Student: The target is a predicted nucleic acid-binding protein from Sporomusaceae that contains a PIN domain.

Target sequence: MRLWTYISTRFSHVALDTACFIYVFEDHPSYAGPVQELLQAINAGKIACTSSVLVFLECLVQPYKLENYSAAITCQRFLHLLNINYKAVDERIAVQAACLRATYNVKPMDAIHLATAIASGAKAFVTNDKELKRVANEIAVVILDDYCDEGHQ

Starting minibinder: NERLREMLEFLRELQRMRREAEELFEESDDDEEGPKYRRRLEFFARIIAFLKKLIEEEEEEEEEEEEEQ

Predicted complex (target, then binder):
Amino acid sequence: MRLWTYISTRFSHVALDTACFIYVFEDHPSYAGPVQELLQAINAGKIACTSSVLVFLECLVQPYKLENYSAAITCQRFLHLLNINYKAVDERIAVQAACLRATYNVKPMDAIHLATAIASGAKAFVTNDKELKRVANEIAVVILDDYCDEGHQ
Amino acid sequence: NERLREMLEFLRELQRMRREAEELFEESDDDEEGPKYRRRLEFFARIIAFLKKLIEEEEEEEEEEEEEQ
């Protein structure tokens, strides 16, 4: 089963971690295709999407390190054109992220992404980090690797 | 449709930036710079291709909404 089909039939609102966007920008051989199909469904309004504003931070580090300012501008504008609500980190999200980090021992950036998803009412968090499954009591975790290459499900 | 207009403007700017990168690649005498410009061209090509797909879907949504009225 394709990723976007699985998601659209189960969840009205999702959040994406930064790896999703990176796979598209890098044209990852296994994950770029499934994520592109999901982004098309999001842009068409079939699935609502909220992600942390920190996606911009994480996507722009490498272009800035390489002094590739045209790629940085392109990435930034592309992210803004997607039908995604990028939520700022306020005190409420920071406190909730601290709780998730204390409870599940997740990395700080992951905790902020997860807290943002939960606070926004997203029903699933899309990632390729299998260790994030341990937060499944808080929000459904969808692993990209389960939906690529093999045409199953 | 404001979203479609923004997408079309971005496409036009990406195509301009790609042409400028092509000119820089053709003028490059530096063997170390050649692969760098090629990666930039490939990056723009990928973003342009995906943006075109998003534009097509946005245009199809407009047509469906008009037919429902």
């Amino acid at each position: 089963m394709r990723l976007w089909t699985y998601i659209s039939t189960r969840f009205s609102h999702v959040a994406l971690d930064t790896a999703c966007f990176i796979y598209v920008f890098e044209d990852h051989p296994s994950y770029a295709g499934p994520v592109q199909e999901l982004l098309q469904a999001i842009n068409a309004g079939k699935i609502a999407c909220t992600s942390s504003v920190l996606v911009f931070l994480e996507c722009l580090v490498q272009p800035y390190k390489l002094e590739n300012y045209s790629a940085a501008i392109t990435c930034q504008r592309f992210l803004h054109l997607l039908n995604i609500n990028y939520k700022a980190v306020d005190e409420r999200i920071a406190v909730q992220a601290a709780c998730l980090r204390a409870t599940y021992n997740v990395k700080p950036m992951d905790a902020i992404h997860l807290a943002t998803a939960i606070a926004s009412g997203a029903k699933a968090f899309v990632t390729n980090d299998k260790e994030l499954k341990r937060v499944a009591n808080e929000i459904a975790v969808v692993i990209l690797d389960d939906y690529c290459d093999e045409g199953h499900q | 449709n404001e979203r479609l207009r923004e997408m079309l403007e971005f496409l036009r700017e990406l195509q301009r930036m790609r042409r400028e990168a092509e000119e820089l690649f053709e003028e490059s005498d530096d063997d170390e710079e050649g692969p760098k410009y090629r990666r930039r061209l490939e990056f723009f090509a990928r973003i342009i291709a995906f943006l075109k797909k998003l534009i097509e879907e946005e245009e199809e949504e407009e047509e469906e909404e008009e037919e429902e009225q």

Tutor: Every structure and binding outcome here comes from computation, not measurement.

Student: How is E6K+F10L+R46T predicted to rank against the starting design? Binder E6 grazes target L81, F10 packs against target T74, R77, F78 and L81, and R46 hydrogen-bonds to the target's F25 backbone and touches its D27.

Tutor: About level, so the start remains the parent. K6 still grazes L81, L10 keeps only R77 and L81, and T46 keeps only D27. Binder I47 and L54 now reach target F78, perhaps compensating for the lost ring.

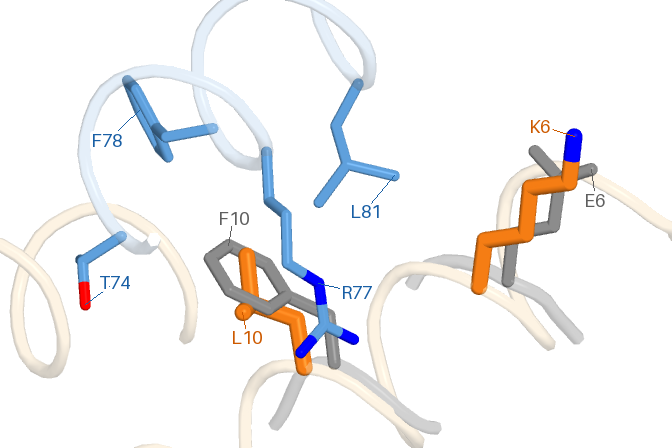
F10L and E6K beside target T74, R77, F78 and L81, with old side chains gray, new ones orange and target residues blue. In every panel, a dashed line is a polar contact in that particular model; the text follows the consensus of the predictions, so the two can differ.

Student: Is L14Y+F44Q+K53Y expected to engage the target more strongly? Binder L14 and F44 rest on target T74, and K53 brushes target Q40.

Tutor: No, far less strongly, and no reliable pose emerges. A bulky tyrosine and a polar glutamine may disrupt the packing around T74, though the mutations can't be judged separately.

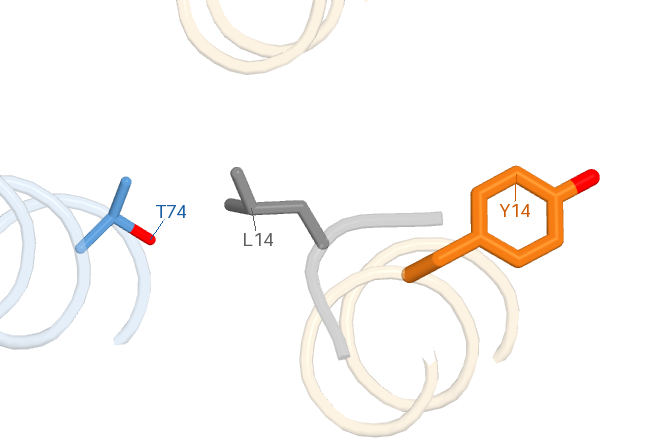
L14Y laid onto the parent's pose, beside target T74.

Student: Is F10L+E13D a predicted upgrade? Binder F10 covers the target's T74 to L81 patch, and E13 forms a salt bridge with target R77.

Tutor: No, a downgrade, with the binder's placement uncertain. F10L is tolerated in the earlier combination, so shortening both neighbors of R77 together may be the problem.

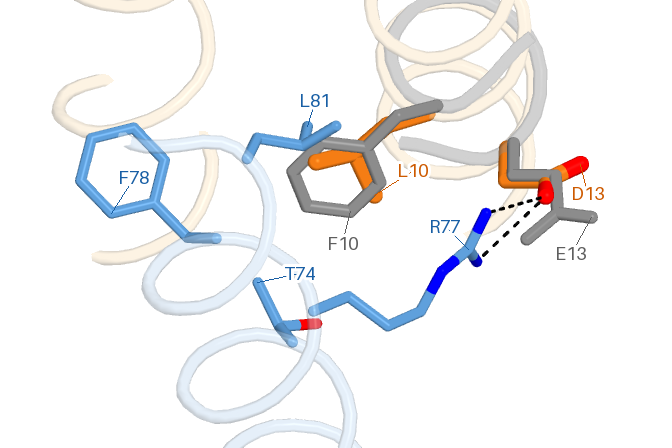
F10L and E13D near target T74, R77, F78 and L81.

Student: Which way does modelled binding move with E9S+E57Q? Binder E9 has no steady contact, while E57 packs against target Q40 and hydrogen-bonds to it.

Tutor: Sharply upward, making this the parent. Q57 bonds to the Q40 backbone, S9 grazes target R77, and binder M7 gains target L81. Glutamine's amide can donate a hydrogen bond to a backbone carbonyl, which glutamate can't. That may explain the gain, although E9S could contribute.

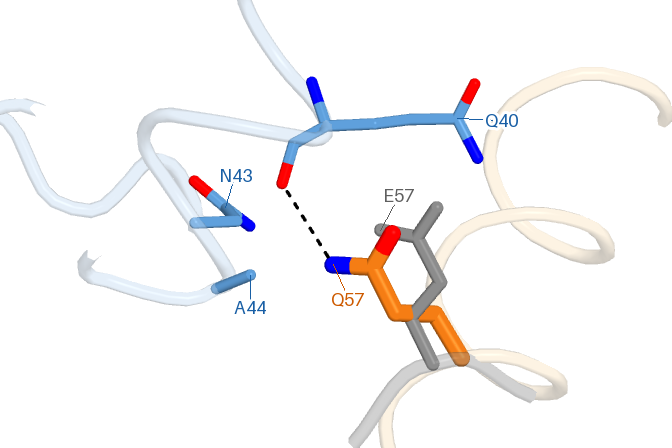
E57Q near target Q40, N43 and A44.

Student: Does R3K+F10Y bring stronger predicted binding? Binder R3 hydrogen-bonds to the target's L81 backbone and touches its N83, and F10 lies against target T74, R77, F78 and L81.

Tutor: No, it weakens greatly, and the pose is unresolved. Tyrosine may push a hydroxyl into a largely nonpolar patch, but R3K's share is unknown.

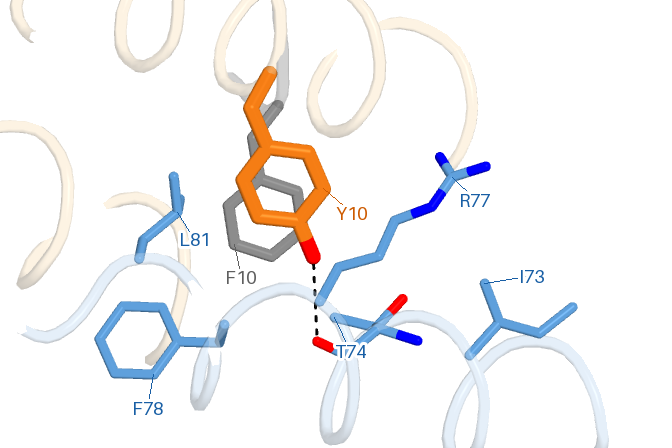
F10Y among target I73, T74, R77, F78 and L81.

Student: Would A45S+R46T+E63A tighten or loosen the modelled grip? Binder A45 and E63 make no lasting contact; R46 bonds to the target's F25 backbone and touches its E26 and D27.

Tutor: Tighten it, so all these mutations carry forward. T46 touches only D27, and S45 and A63 stay off the target. The contacts don't explain the gain, but the arginine's hydrogen bond appears dispensable.

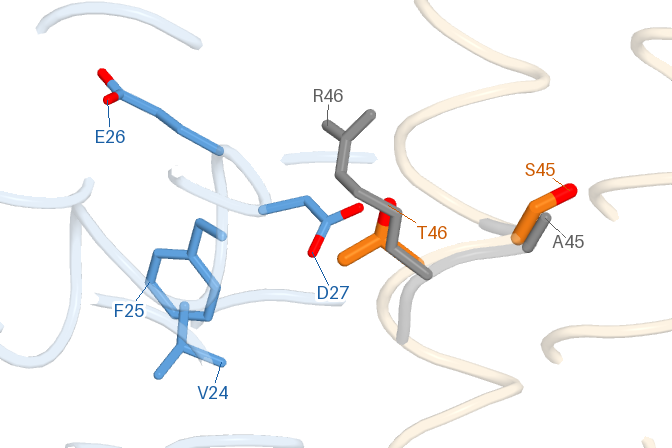
R46T and A45S, with target V24, F25, E26 and D27.

Student: Where is L14F+F43I+I47M predicted to rank? Binder L14 touches target T74, F43 packs against target F25, A71, T74 and C75, and I47 against target F25 and T74.

Tutor: Far below the parent. F14 keeps T74 and M47 meets F25 and F78, but I43 only skims target F25, E26 and D27. Hydrogen bonds appear elsewhere, while those from binder R3 and Q57 vanish. Losing the ring at 43 plausibly unseats the interface.

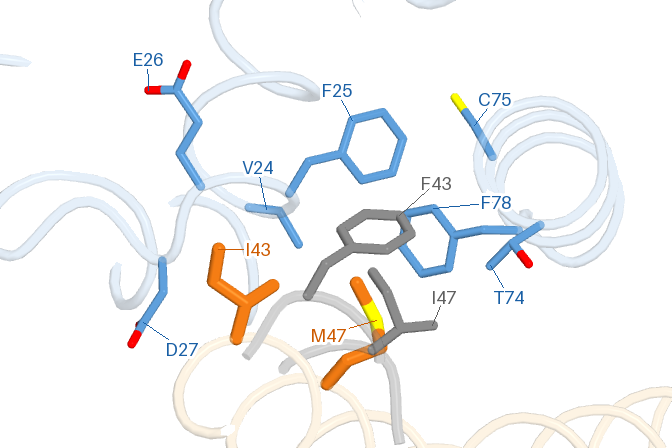
F43I and I47M near target V24, F25, E26, D27, T74, C75 and F78.

Student: Should F43I+I47Y+Q57G engage more strongly in the prediction? Binder F43 and I47 share target F25 and T74, and Q57 hydrogen-bonds to target Q40.

Tutor: No, much less strongly. Y47 spreads over target F25, T74, C75 and F78, but I43 and G57 hold nothing steadily, and binder L14 leaves T74. A ring at 47 apparently can't cover those losses, and glycine may also loosen the helix.

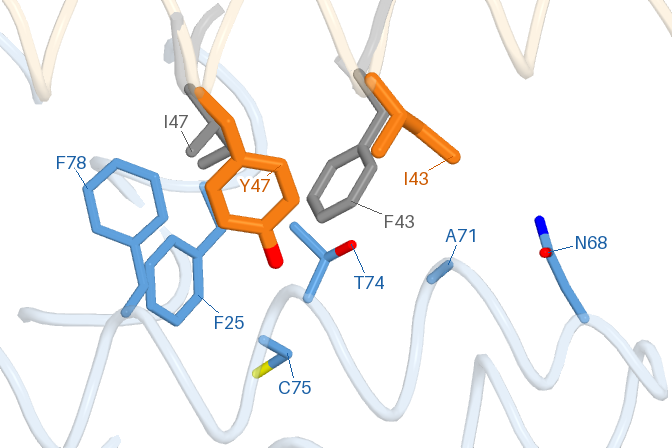
I47Y and F43I near target F25, N68, A71, T74, C75 and F78.

Student: Is S9D+F43M+I47V a computed upgrade? Binder S9 brushes target R77, F43 sits against target F25, A71, T74 and C75, and I47 against F25 and T74.

Tutor: No, a downgrade. D9 and V47 keep their predecessors' contacts, while M43 loses F25 and C75. That points to position 43, where a flexible chain probably fills the space less well than a flat ring.

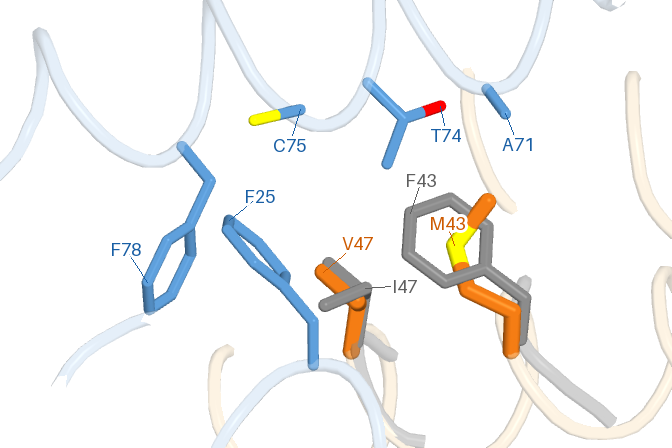
F43M and I47V beside target F25, A71, T74, C75 and F78.

Student: Where does predicted binding go with R3H+E6S+L14Q? Binder R3 bonds to the target's L81 backbone, E6 rests on that same leucine, and L14 on target T74.

Tutor: Steeply downward, with no dependable pose. A polar glutamine may suit the packing at T74 poorly, though the other mutations could matter too.

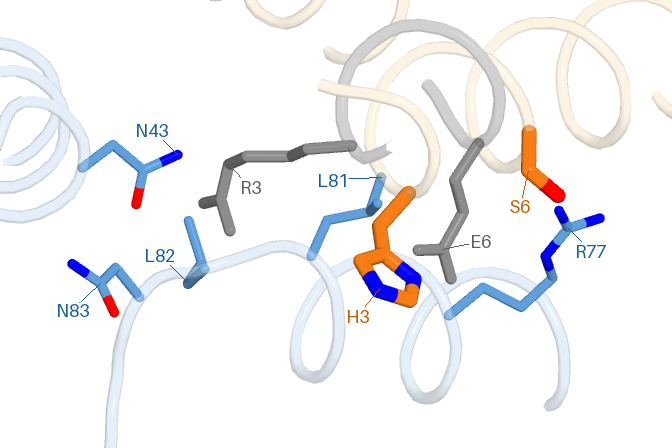
R3H and E6S laid onto the parent's pose, near target N43, R77, L81, L82 and N83.

Student: Does K53R+E61G strengthen modelled binding? Binder K53 lightly touches target Q36 and Q40, and E61 lies against target A44.

Tutor: No, it roughly matches the parent, which stays. R53 hydrogen-bonds to Q36, while G61 gives up A44. The effects may cancel, or both may be small.

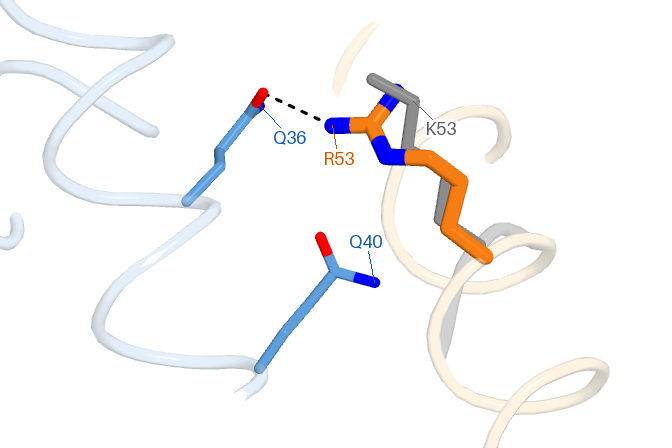
K53R beside target Q36 and Q40.

Student: Would L14N+I47R+L54S tighten or loosen the predicted hold? Binder L14 meets target T74, I47 meets target F25 and T74, and L54 meets target Q40.

Tutor: Loosen it greatly, leaving no trustworthy pose. Polar or charged groups replace nonpolar ones throughout, probably costing both target packing and the binder's own stability.

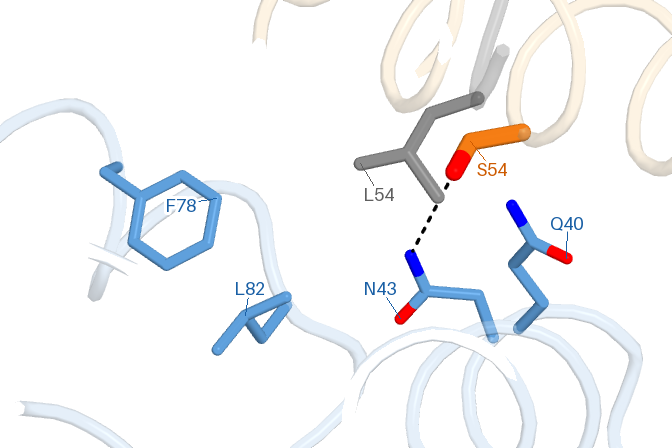
L54S near target Q40, N43, F78 and L82.

Student: How does R3L+E61M+E65A rank in the predictions? Binder R3 bonds to the target's L81 backbone, E61 touches target A44, and E65 has no steady partner.

Tutor: Above the parent, which it replaces. L3 just grazes L81, M61 packs against A44, and A65 stays clear. Binder E6 gains a salt bridge to target R77. That bridge may help, as may methionine's better match to a nonpolar alanine, but no mutation is isolated.

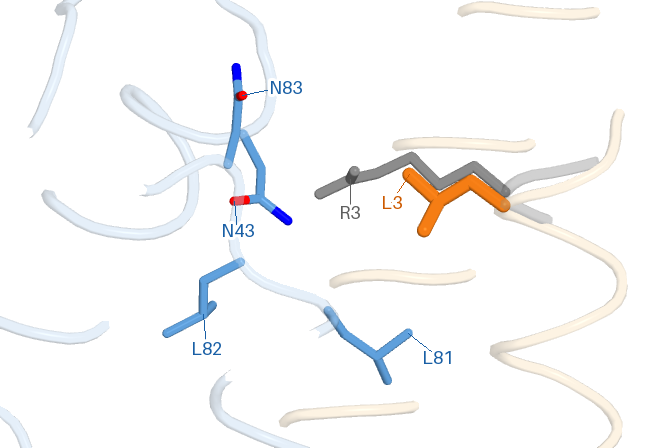
R3L near target N43, L81, L82 and N83.

Student: Is stronger engagement expected from E13D+E27A+I47V? Binder E13 now only brushes target R77, binder E27 has no stable contact, and I47 packs against target F25 and T74.

Tutor: No, about the same, so the parent stands. D13 forms a salt bridge with R77, A27 stays off the target, and V47 keeps only T74. The bridge may offset the lost packing, and aspartate at 13 seems acceptable with F10 present.

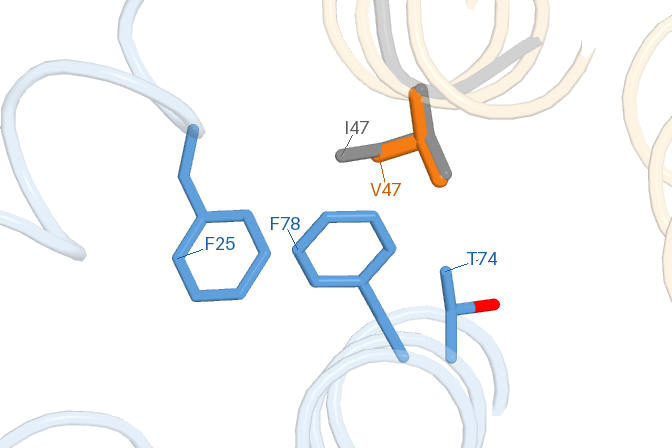
I47V beside target F25, T74 and F78.

Student: Does F10S+R40K count as a predicted upgrade? Binder F10 spans target T74, R77, F78 and L81, and binder R40 leans on target N68.

Tutor: No, a downgrade. S10 merely brushes L81, and K40 skims target N68 and S70. Binder E6 loses its bridge to R77, and F43 loses target C75. Binder I47 and L54 reach F78, as with leucine at 10, but serine is probably too small and polar for that to compensate.

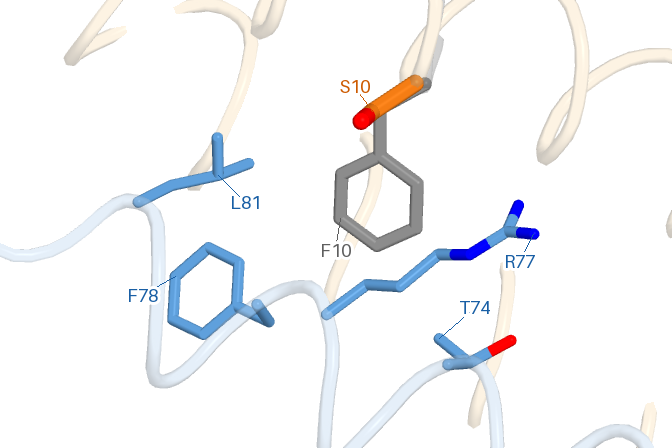
F10S near target T74, R77, F78 and L81.

Student: Which direction does computed binding take with L14Y+R40N+Q57S? Binder L14 touches target T74, R40 touches target N68, and Q57 hydrogen-bonds to target Q40.

Tutor: Far downward, without a credible pose. Tyrosine may crowd T74, and serine is probably too short to bond as Q57 does.

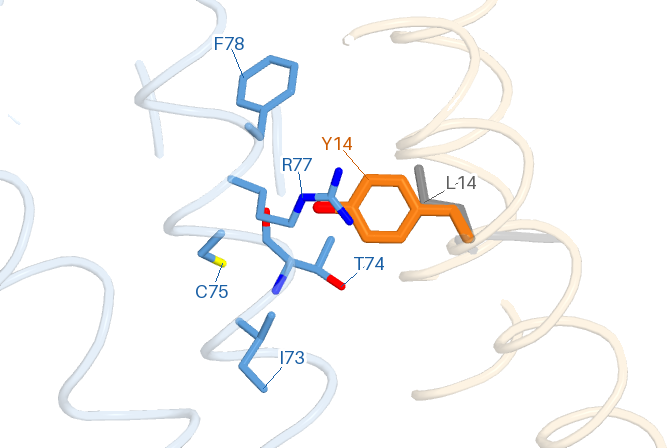
L14Y laid onto the parent's pose, near target I73, T74, C75, R77 and F78.

Student: Which design comes out best overall?

Tutor: The one carrying R3L+E9S+A45S+R46T+E57Q+E61M+E63A+E65A. It is predicted to bind far better than the start, with a confidently modelled interface.

Final sequence: NELLREMLSFLRELQRMRREAEELFEESDDDEEGPKYRRRLEFFSTIIAFLKKLIEQEEEMEAEAEEEQ

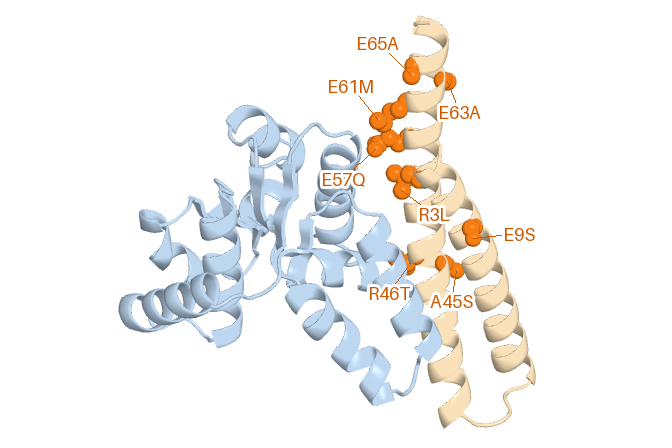
The whole final complex, with the target pale blue, the binder pale orange and side chains that differ from the start as orange spheres.

Student: What does this target want from a binder?

Tutor: The predictions favor a nonpolar center over target F25, T74, F78 and L81. That means phenylalanine at binder positions 10 and 43, leucine at 14 and 54, and a medium aliphatic side chain at 47. Binder F50 also packs against target Q36, L39, Q40 and F78, but is never varied.

Around that center, they favor glutamine at binder 57 to hydrogen-bond with target Q40, an acidic side chain within reach of target R77, and methionine at 61 against target A44. The arginines at binder 3 and 46 appear replaceable. Every improving variant also removes glutamate, though that alone is no guarantee.

They disfavor losing the ring at 43, serine or tyrosine at 10, aromatic or polar residues at 14, charge at 47, and short side chains at 57. Since the mutations always come in groups, each preference remains an inference.